The binding site on this DUF6924 domain-containing protein poses a problem of mixed chemistry. Acidic side chains, which are costly to take out of water, lie beside aromatic and aliphatic ones, and many sit in loops. A binder has to accommodate both kinds on one surface.

Target sequence: MARAAAEREEFDKVVVRTHFGDDQAWAAVLSAAAESWGDDEDQEDEGFESTTYPVDDPSLAGVPLDQLRDTLASIDEYLSVVFIADEETMRAPHHALLAVNLDDEPNFLDEEGSAFGRQFRIVPRQASGVHVNLALANMDFTDWAQTAKAHPDGIFHDFD

Starting design, an 84-residue minibinder: LPGPPARPLNREEMELQMELFREFRKKGLAEKDFATAVIVLHQFGLLNAVEYKEEIMDYAEEQGVSEDVRKALREFLDYAEANR

Modelled complex:
Amino acid sequence: MARAAAEREEFDKVVVRTHFGDDQAWAAVLSAAAESWGDDEDQEDEGFESTTYPVDDPSLAGVPLDQLRDTLASIDEYLSVVFIADEETMRAPHHALLAVNLDDEPNFLDEEGSAFGRQFRIVPRQASGVHVNLALANMDFTDWAQTAKAHPDGIFHDFD
Amino acid sequence: LPGPPARPLNREEMELQMELFREFRKKGLAEKDFATAVIVLHQFGLLNAVEYKEEIMDYAEEQGVSEDVRKALREFLDYAEANR
Repeated sequence: MARAAAEREEFDKVVVRTHFGDDQAWAAVLSAAAESWGDDEDQEDEGFESTTYPVDDPSLAGVPLDQLRDTLASIDEYLSVVFIADEETMRAPHHALLAVNLDDEPNFLDEEGSAFGRQFRIVPRQASGVHVNLALANMDFTDWAQTAKAHPDGIFHDFD
Repeated sequence: LPGPPARPLNREEMELQMELFREFRKKGLAEKDFATAVIVLHQFGLLNAVEYKEEIMDYAEEQGVSEDVRKALREFLDYAEANR
């Protein structure tokens, strides 16, 4: 994992597999994550190539999220977010990934005292936009997390 | 330094900012330094950067942007001008 993260191209998002019971679901997740992002039909933009650095290591099955987060944050200081493909990802029709903030100090709590700046669910085709815009210092993690929290299913699909 | 208003970047802006990121990372500059350069460029409009190169550099100096960041920014703007 440490060596794999260090060999990543800077705009390749990191997708970490933590469930290994369904190779077809994993392939579907990666295919969905490869769709171009940033398309704007109103302006006829073609969108951006969506590239992925997949981490497919069976030893990561069942690793606690905090341990995984701390390991990745300690190895690559330029990596702001990772996307976990867990059991829920594999089973759900939308294949939503768990976006995990690698920043040590999330800024916001919701009314229940939960730090919504730590993680949120996201459809795979939107993940590169999160990674790239965080790397480019264009947006904050909570911009997507707030939108996901406001959605009835708790998943980020798109900005309204 | 006041930041620019949040808005989606268009394709041309995105590609320019990706090039800047690659140059700053290549030079070993910190993410904070890159963010400072982005803020400076957005004061003039990212796509106006080559046209306003000297104004941008004067502004960065007035705002106390470090010499390392200002040098990298000028080199980037010189490169962008030569390849327009």

All structures and binding effects described here are computed, not measured at the bench. Each mutant is compared with the template, meaning the best design so far. Residues belong to the binder unless identified as the target's.

## Mutant 1: F21R, A35R

With F21R and A35R, the design is expected to be a much stronger binder. In helix 1, Phe21 lies against target Glu10, Phe11, Ala135 and Leu136. Arginine keeps much of that packing while adding a salt bridge to target Glu10 and a hydrogen bond to the backbone of target Ala135. In helix 2, Ala35 only grazes target Ala137, whereas Arg35 rests on it and pairs with target Asp140. Matching these acids probably helps, though neither mutation is isolated. Both enter the template.

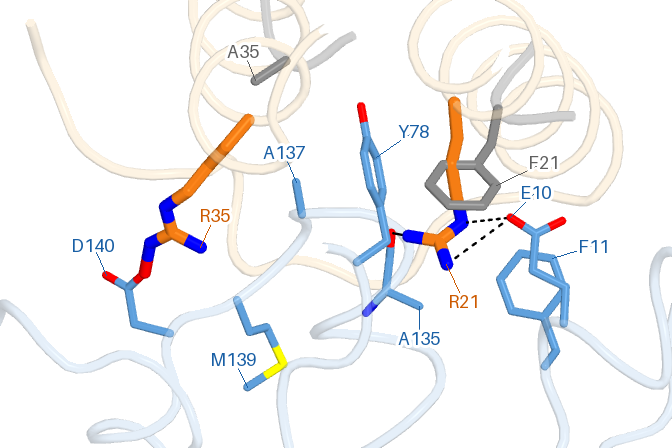
F21R and A35R near target Glu10, Ala135 and Asp140, with old side chains gray, new ones orange and target residues blue. These views use one predicted model apiece and draw its polar contacts as dashes; only those that persist from model to model count as bonds in the text.

## Mutant 2: Q17L, A30S, E31Y, H42Q

Together, Q17L, A30S, E31Y and H42Q are predicted to be helpful. Like the glutamate it replaces, Tyr31 in helix 2 touches target Tyr78, but it also hydrogen-bonds to the backbone of target Leu134 and, through its own backbone, to target Glu77. Removing a negative charge may suit this acidic site. Leu17 trades a hydrogen bond for packing at target Leu136, Gln42 gains a bond to target Asn138, and Ser30 keeps a backbone bond to target Tyr78. All four carry forward.

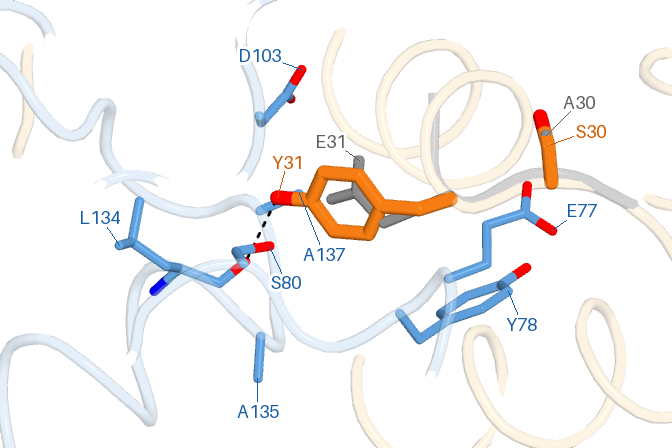
E31Y and A30S beside target Glu77, Tyr78 and Leu134.

## Mutant 3: L9M, R11K

L9M and R11K are predicted to be harmless but bring no gain, so the template stands. Loop residue 9 keeps its contact with target Asn138 and adds target Leu136. Arg11 hardly reaches the target and Lys11 makes no lasting contact, which suggests little is at stake there.

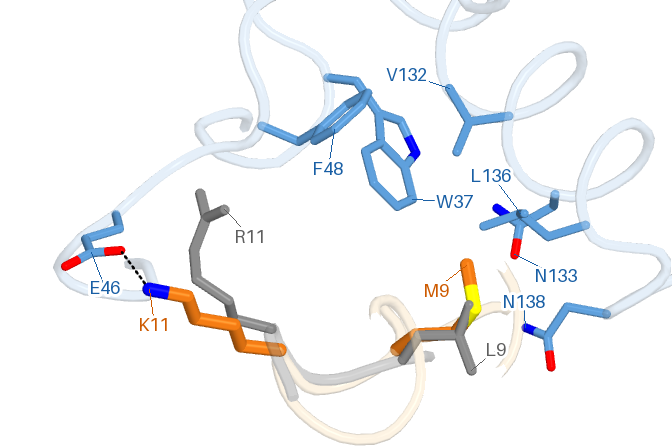
L9M and R11K with target Glu46, Leu136 and Asn138.

## Mutant 4: R21W, F34Y

The pair R21W and F34Y is predicted to be very harmful and is dropped. Tryptophan hydrogen-bonds to target Glu10 but loses arginine's salt bridge and bonds to the target backbone. Tyr34 gains a bond to the backbone of target Leu136 but leaves target Tyr78. The binder shifts, separating Arg25 from target Asp76. Lost charge and added bulk are both plausible causes.

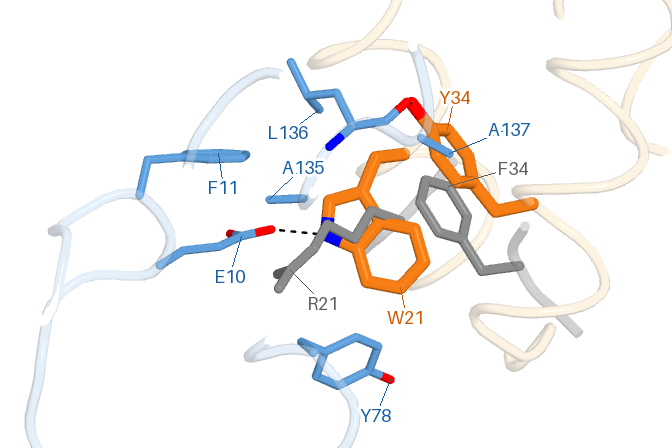
R21W and F34Y among target Glu10, Tyr78 and Leu136.

## Mutant 5: M14A, F24Y, L29V, Y31R

A weaker binder is expected from M14A, F24Y, L29V and Y31R, so none is kept. Arg31 finds target Ser80 and Asp103 but gives up tyrosine's bonds to target Glu77 and Leu134. Ala14 loses target Leu136, and Tyr24 has no stable partner. The binder moves, and residues 29 and 30 lose their backbone bonds to target Tyr78. A new salt bridge need not make up for such losses.

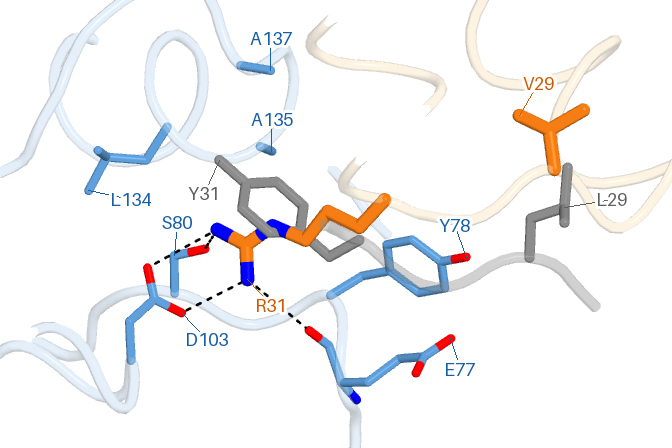
Y31R and L29V near target Tyr78, Ser80 and Asp103.

## Mutant 6: M18K, R21F, S30V, Y31H

Combining M18K, R21F, S30V and Y31H is predicted to be harmful, and the template stays. Phe21 packs broadly but cannot form a salt bridge with target Glu10. His31 bonds to the target backbone at Ala135 instead of Leu134, Lys18 loses target Glu7 and Phe48, and Val30 keeps its backbone bond. The loss of arginine's polar contacts is a likely contributor.

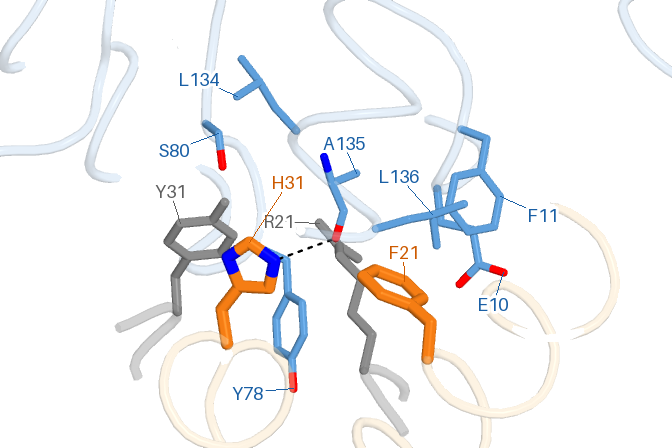
R21F and Y31H with target Glu10, Tyr78 and Ala135.

## Mutant 7: R7M, L17K, L29P, Y31F

The mutant carrying R7M, L17K, L29P and Y31F is expected to be a weaker binder and is set aside. Phe31 still meets target Tyr78 but, lacking a hydroxyl, loses the bond to target Leu134. Residues 7 and 42 both lose hydrogen bonds to target Asn138. Lys17 stays on target Leu136 and Pro29 retains its backbone bond, so the missing hydrogen bonds look the likelier cause.

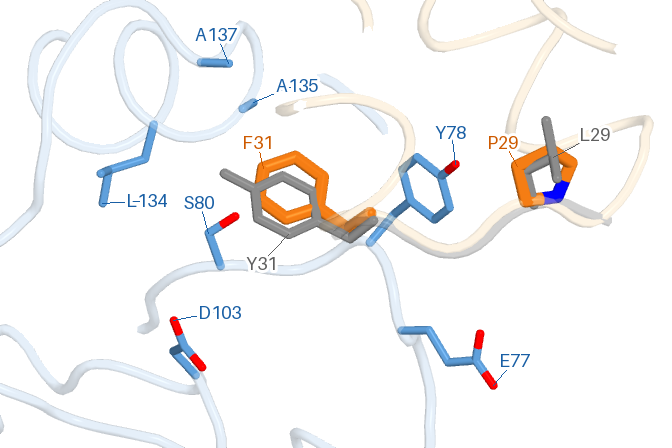
Y31F and L29P beside target Tyr78, Leu134 and Ala135.

## Mutant 8: L9N, V38F

L9N with V38F is predicted to be severely harmful, and neither is kept. In the template, Leu9 rests on target Asn138 and Val38, in helix 2, on target Ala137. The mutant cannot be placed reliably, so there are no new contacts to interpret. Crowding by the larger phenylalanine is only a guess.

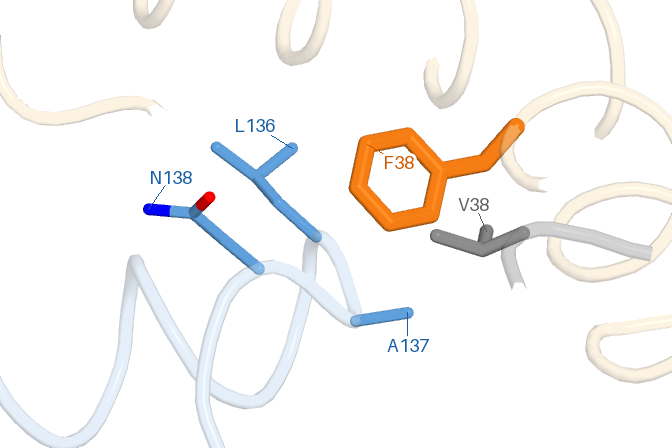
V38F with target Leu136, Ala137 and Asn138.

## Mutant 9: L9K, M14R, S30T, K32R

Making L9K, M14R, S30T and K32R is expected to give a weaker binder, leaving the template unchanged. Arg14 exchanges packing against target Phe48 for salt bridges to target Asp40 and Glu46, while residue 32 switches from target Asp103 to Glu105. Thr30 keeps its backbone bond, but Lys9 lets go of target Asn138 and the binder shifts. Extra positive charge apparently does not suffice.

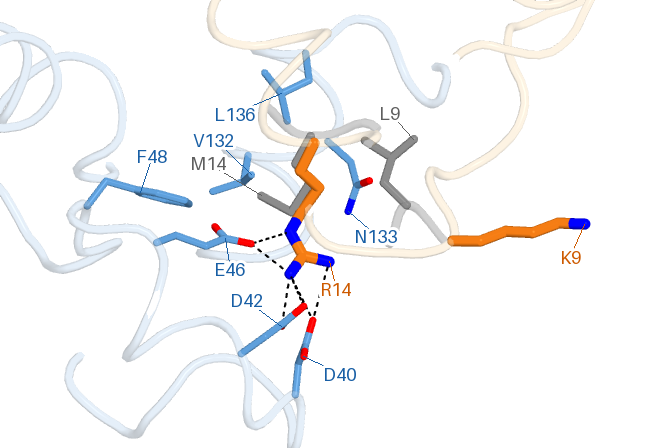
M14R and L9K near target Asp40, Glu46 and Leu136.

## Mutant 10: E19R, R22Y, Y31V, K32E

E19R, R22Y, Y31V and K32E are predicted to be very harmful as a group and are discarded. Val31 touches target Glu77 and Tyr78 without tyrosine's hydrogen bonds. Residues 22 and 32 lose salt bridges to target Glu7 and Asp103 respectively, and Glu32 may be repelled by the target's acidic loop. Residue 19 stays out of contact. The binder moves, parting Arg25 from target Asp76.

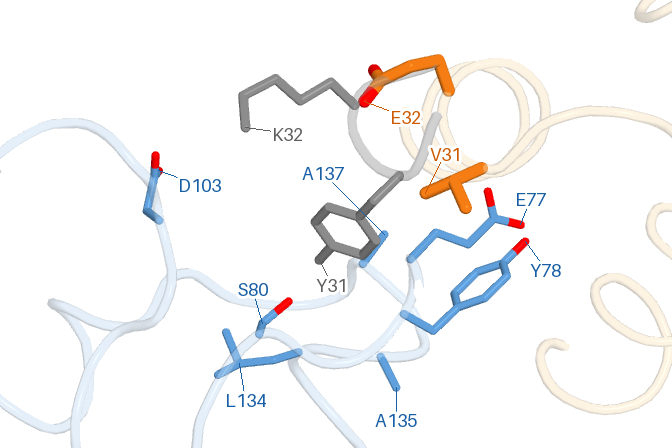
Y31V and K32E with target Glu77, Tyr78 and Asp103.

## Mutant 11: R25N, Q42T

R25N and Q42T are predicted to be harmless, though they are not adopted. Asn25 stays on target Tyr78 but loses salt bridges to target Glu10 and Asp76, and Thr42 loses the bond to target Asn138. New interactions may compensate: Arg22 pairs with target Glu10, and Ala6 bonds backbone to backbone with target Asn138.

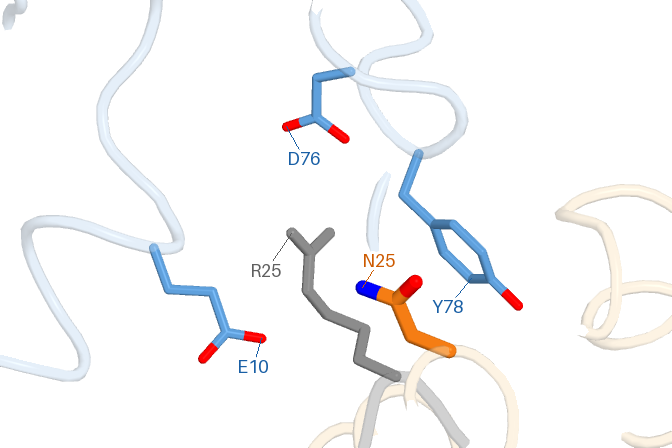
R25N beside target Glu10, Asp76 and Tyr78.

## Mutant 12: R11P, M14Q, R21K, L29D

With R11P, M14Q, R21K and L29D, the binder is expected to be about as strong as the template, which stays. Lys21 preserves the salt bridge to target Glu10 and the bond to the backbone of target Ala135, suggesting that another long cation can do arginine's job. Asp29 keeps its backbone bond to target Tyr78, Gln14 still touches target Leu136, and Pro11 lies clear of the interface.

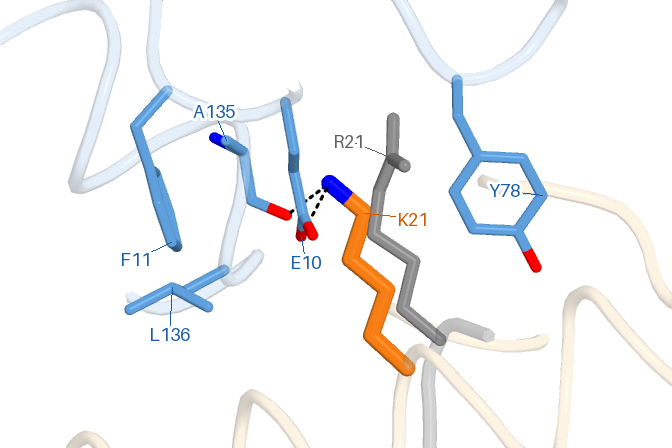
R21K among target Glu10, Tyr78 and Ala135.

## Mutant 13: G3R, Q42H

A stronger binder is expected from G3R and Q42H, and both join the template. Gly3, in the N-terminal loop, has no lasting contact. Arg3 bonds to the target backbone at Ala137 and Asn138, lies along target Met139 and pairs with target Asp140, plausibly fastening the two loops together. His42 keeps the hydrogen bond to target Asn138 and adds packing there.

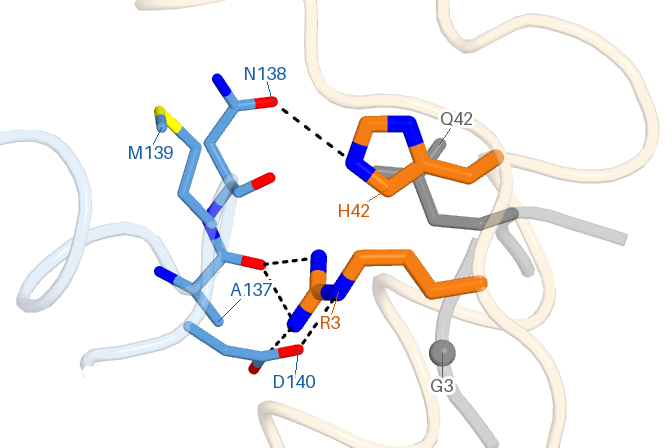
G3R and Q42H with target Ala137, Asn138, Met139 and Asp140.

## Mutant 14: M14Q, H42Q

M14Q and H42Q are predicted to be harmless, with no gain to carry forward. Met14 only brushes target Leu136, while Gln14 settles against target Trp37, Phe48 and Leu136. Gln42 still bonds to target Asn138. Unless Gln14 masks a loss, this reversal at position 42 points to Arg3 as the main source of the preceding gain.

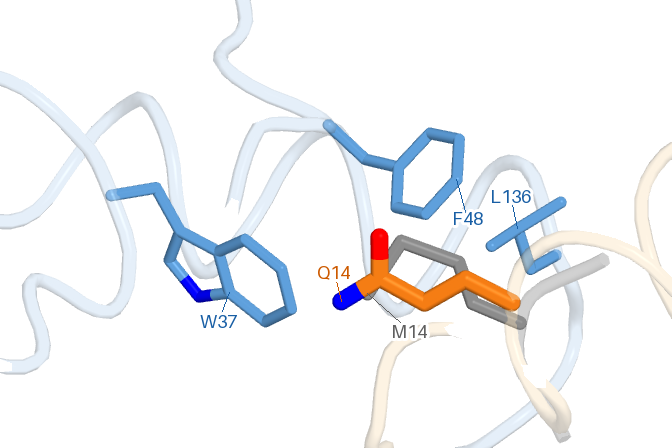
M14Q near target Trp37, Phe48 and Leu136.

## Mutant 15: R21Q, Y31F

R21Q plus Y31F is expected to make a much weaker binder and is not retained. Gln21 touches only target Phe11, without arginine's salt bridge or hydrogen bonds. Phe31 packs widely in the displaced complex but loses the bonds to target Glu77 and Leu134. These directional interactions probably help position the binder in a way that packing does not.

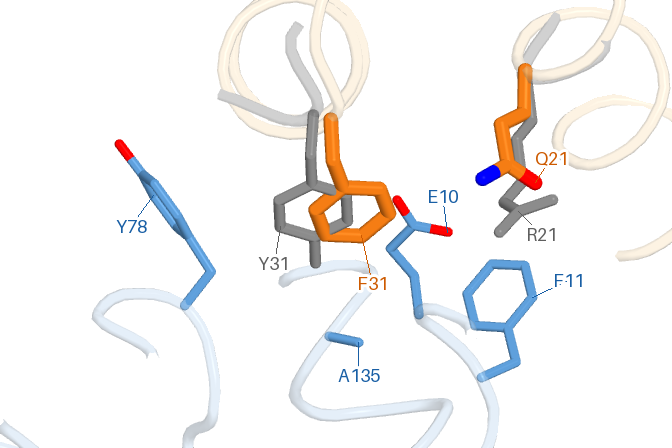
Y31F and R21Q near target Glu10, Phe11 and Tyr78, with the old binder overlaid on the new pose.

## Mutant 16: R3L, R21N, R25M, K32R

The set R3L, R21N, R25M and K32R is predicted to be harmful, so the template holds. Every mutated position loses its ion pairing: residue 3 with target Asp140, 21 with target Glu10, 25 with target Asp76, and 32 with target Asp104 and Glu105. Asn21 still hydrogen-bonds to target Glu10. The cost cannot be assigned to any one mutation.

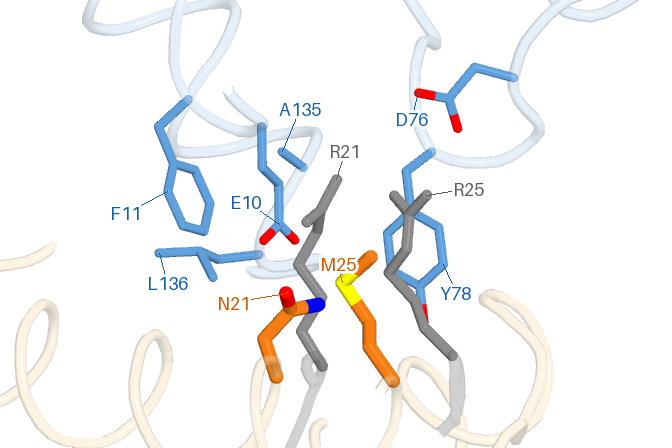
R21N and R25M beside target Glu10, Asp76 and Tyr78.

## Mutant 17: R3P, L9M

R3P and L9M are expected to yield a weaker binder and are dropped. Pro3 merely grazes target Asp140, losing arginine's hold on that loop. Met9 adds contact with target Leu136, just as in mutant 3, where it appears harmless, so R3P is the likely cause.

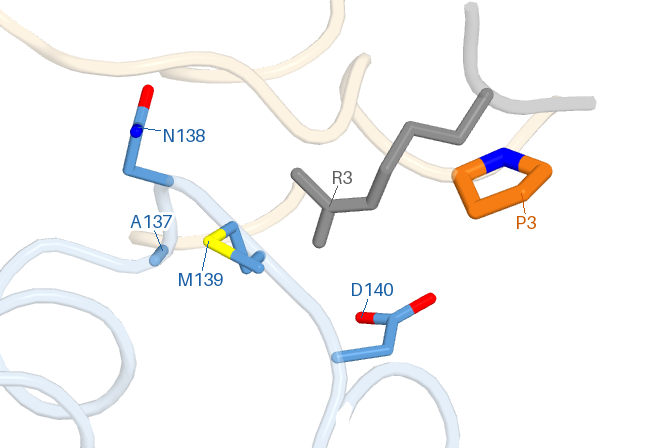
R3P with target Ala137, Asn138, Met139 and Asp140.

## Mutant 18: M18R, R21K

M18R and R21K are predicted to be harmless but no improvement, and the template remains. Arg18 keeps methionine's packing against target Phe11 and Leu136 and adds a salt bridge to target Glu10. Lys21 again holds target Glu10 and the backbone of target Ala135, supporting the idea that charge and reach matter here.

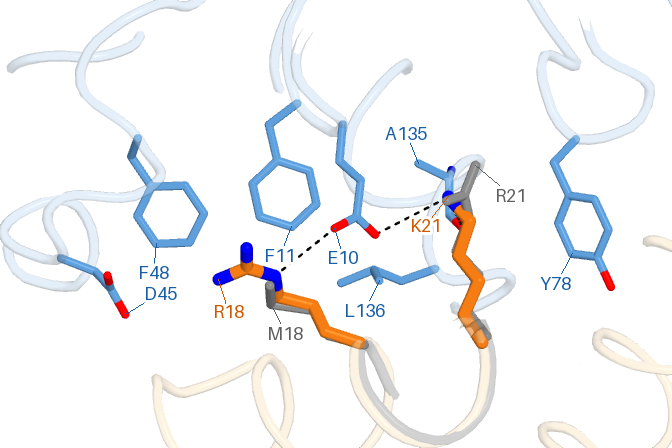
R21K and M18R near target Glu10, Phe11 and Leu136.

## What the target wants

The best design is mutant 13, which is expected to be a much stronger binder than the start. It carries G3R, Q17L, F21R, A30S, E31Y and A35R, with position 42 back at histidine.

Final sequence: LPRPPARPLNREEMELLMELRREFRKKGLSYKDFRTAVIVLHQFGLLNAVEYKEEIMDYAEEQGVSEDVRKALREFLDYAEANR

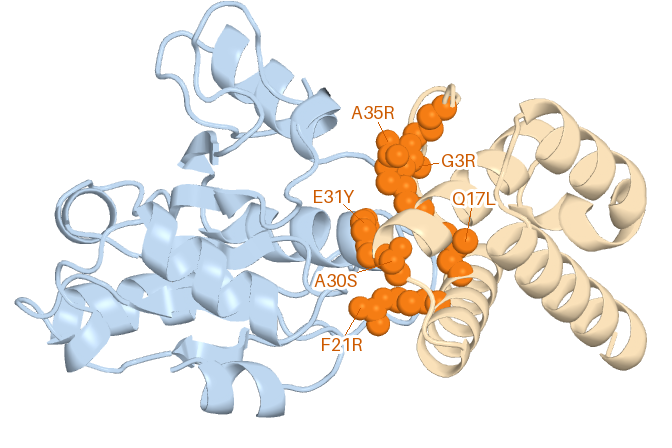
The final complex, with the target pale blue, the binder pale orange and side chains that differ from the start as orange spheres.

The predictions favor side chains that combine packing with well-placed polar bonds, although the mutations come in groups and individual roles are inferred. Position 21 suits arginine or lysine, reaching target Glu10 and the backbone of target Ala135. Position 31 suits tyrosine, lying on target Tyr78 and bonding to the backbone of target Leu134. Arginines at 3 and 35 engage target Asp140, while Leu17, Met18, Phe34 and Val38 cover the nonpolar surface of target Phe11, Leu136 and Ala137. Positions 11, 14, 25, 29 and 42 tolerate some variation.

The predictions disfavor uncharged residues at 21 and the replacement of Tyr31 or Arg3. More tentatively, they argue against a bulky ring at 38, an acid at 32 and a polar residue at 9. Even on this acidic target, they do not favor new salt bridges that come at the expense of existing packing and backbone hydrogen bonds.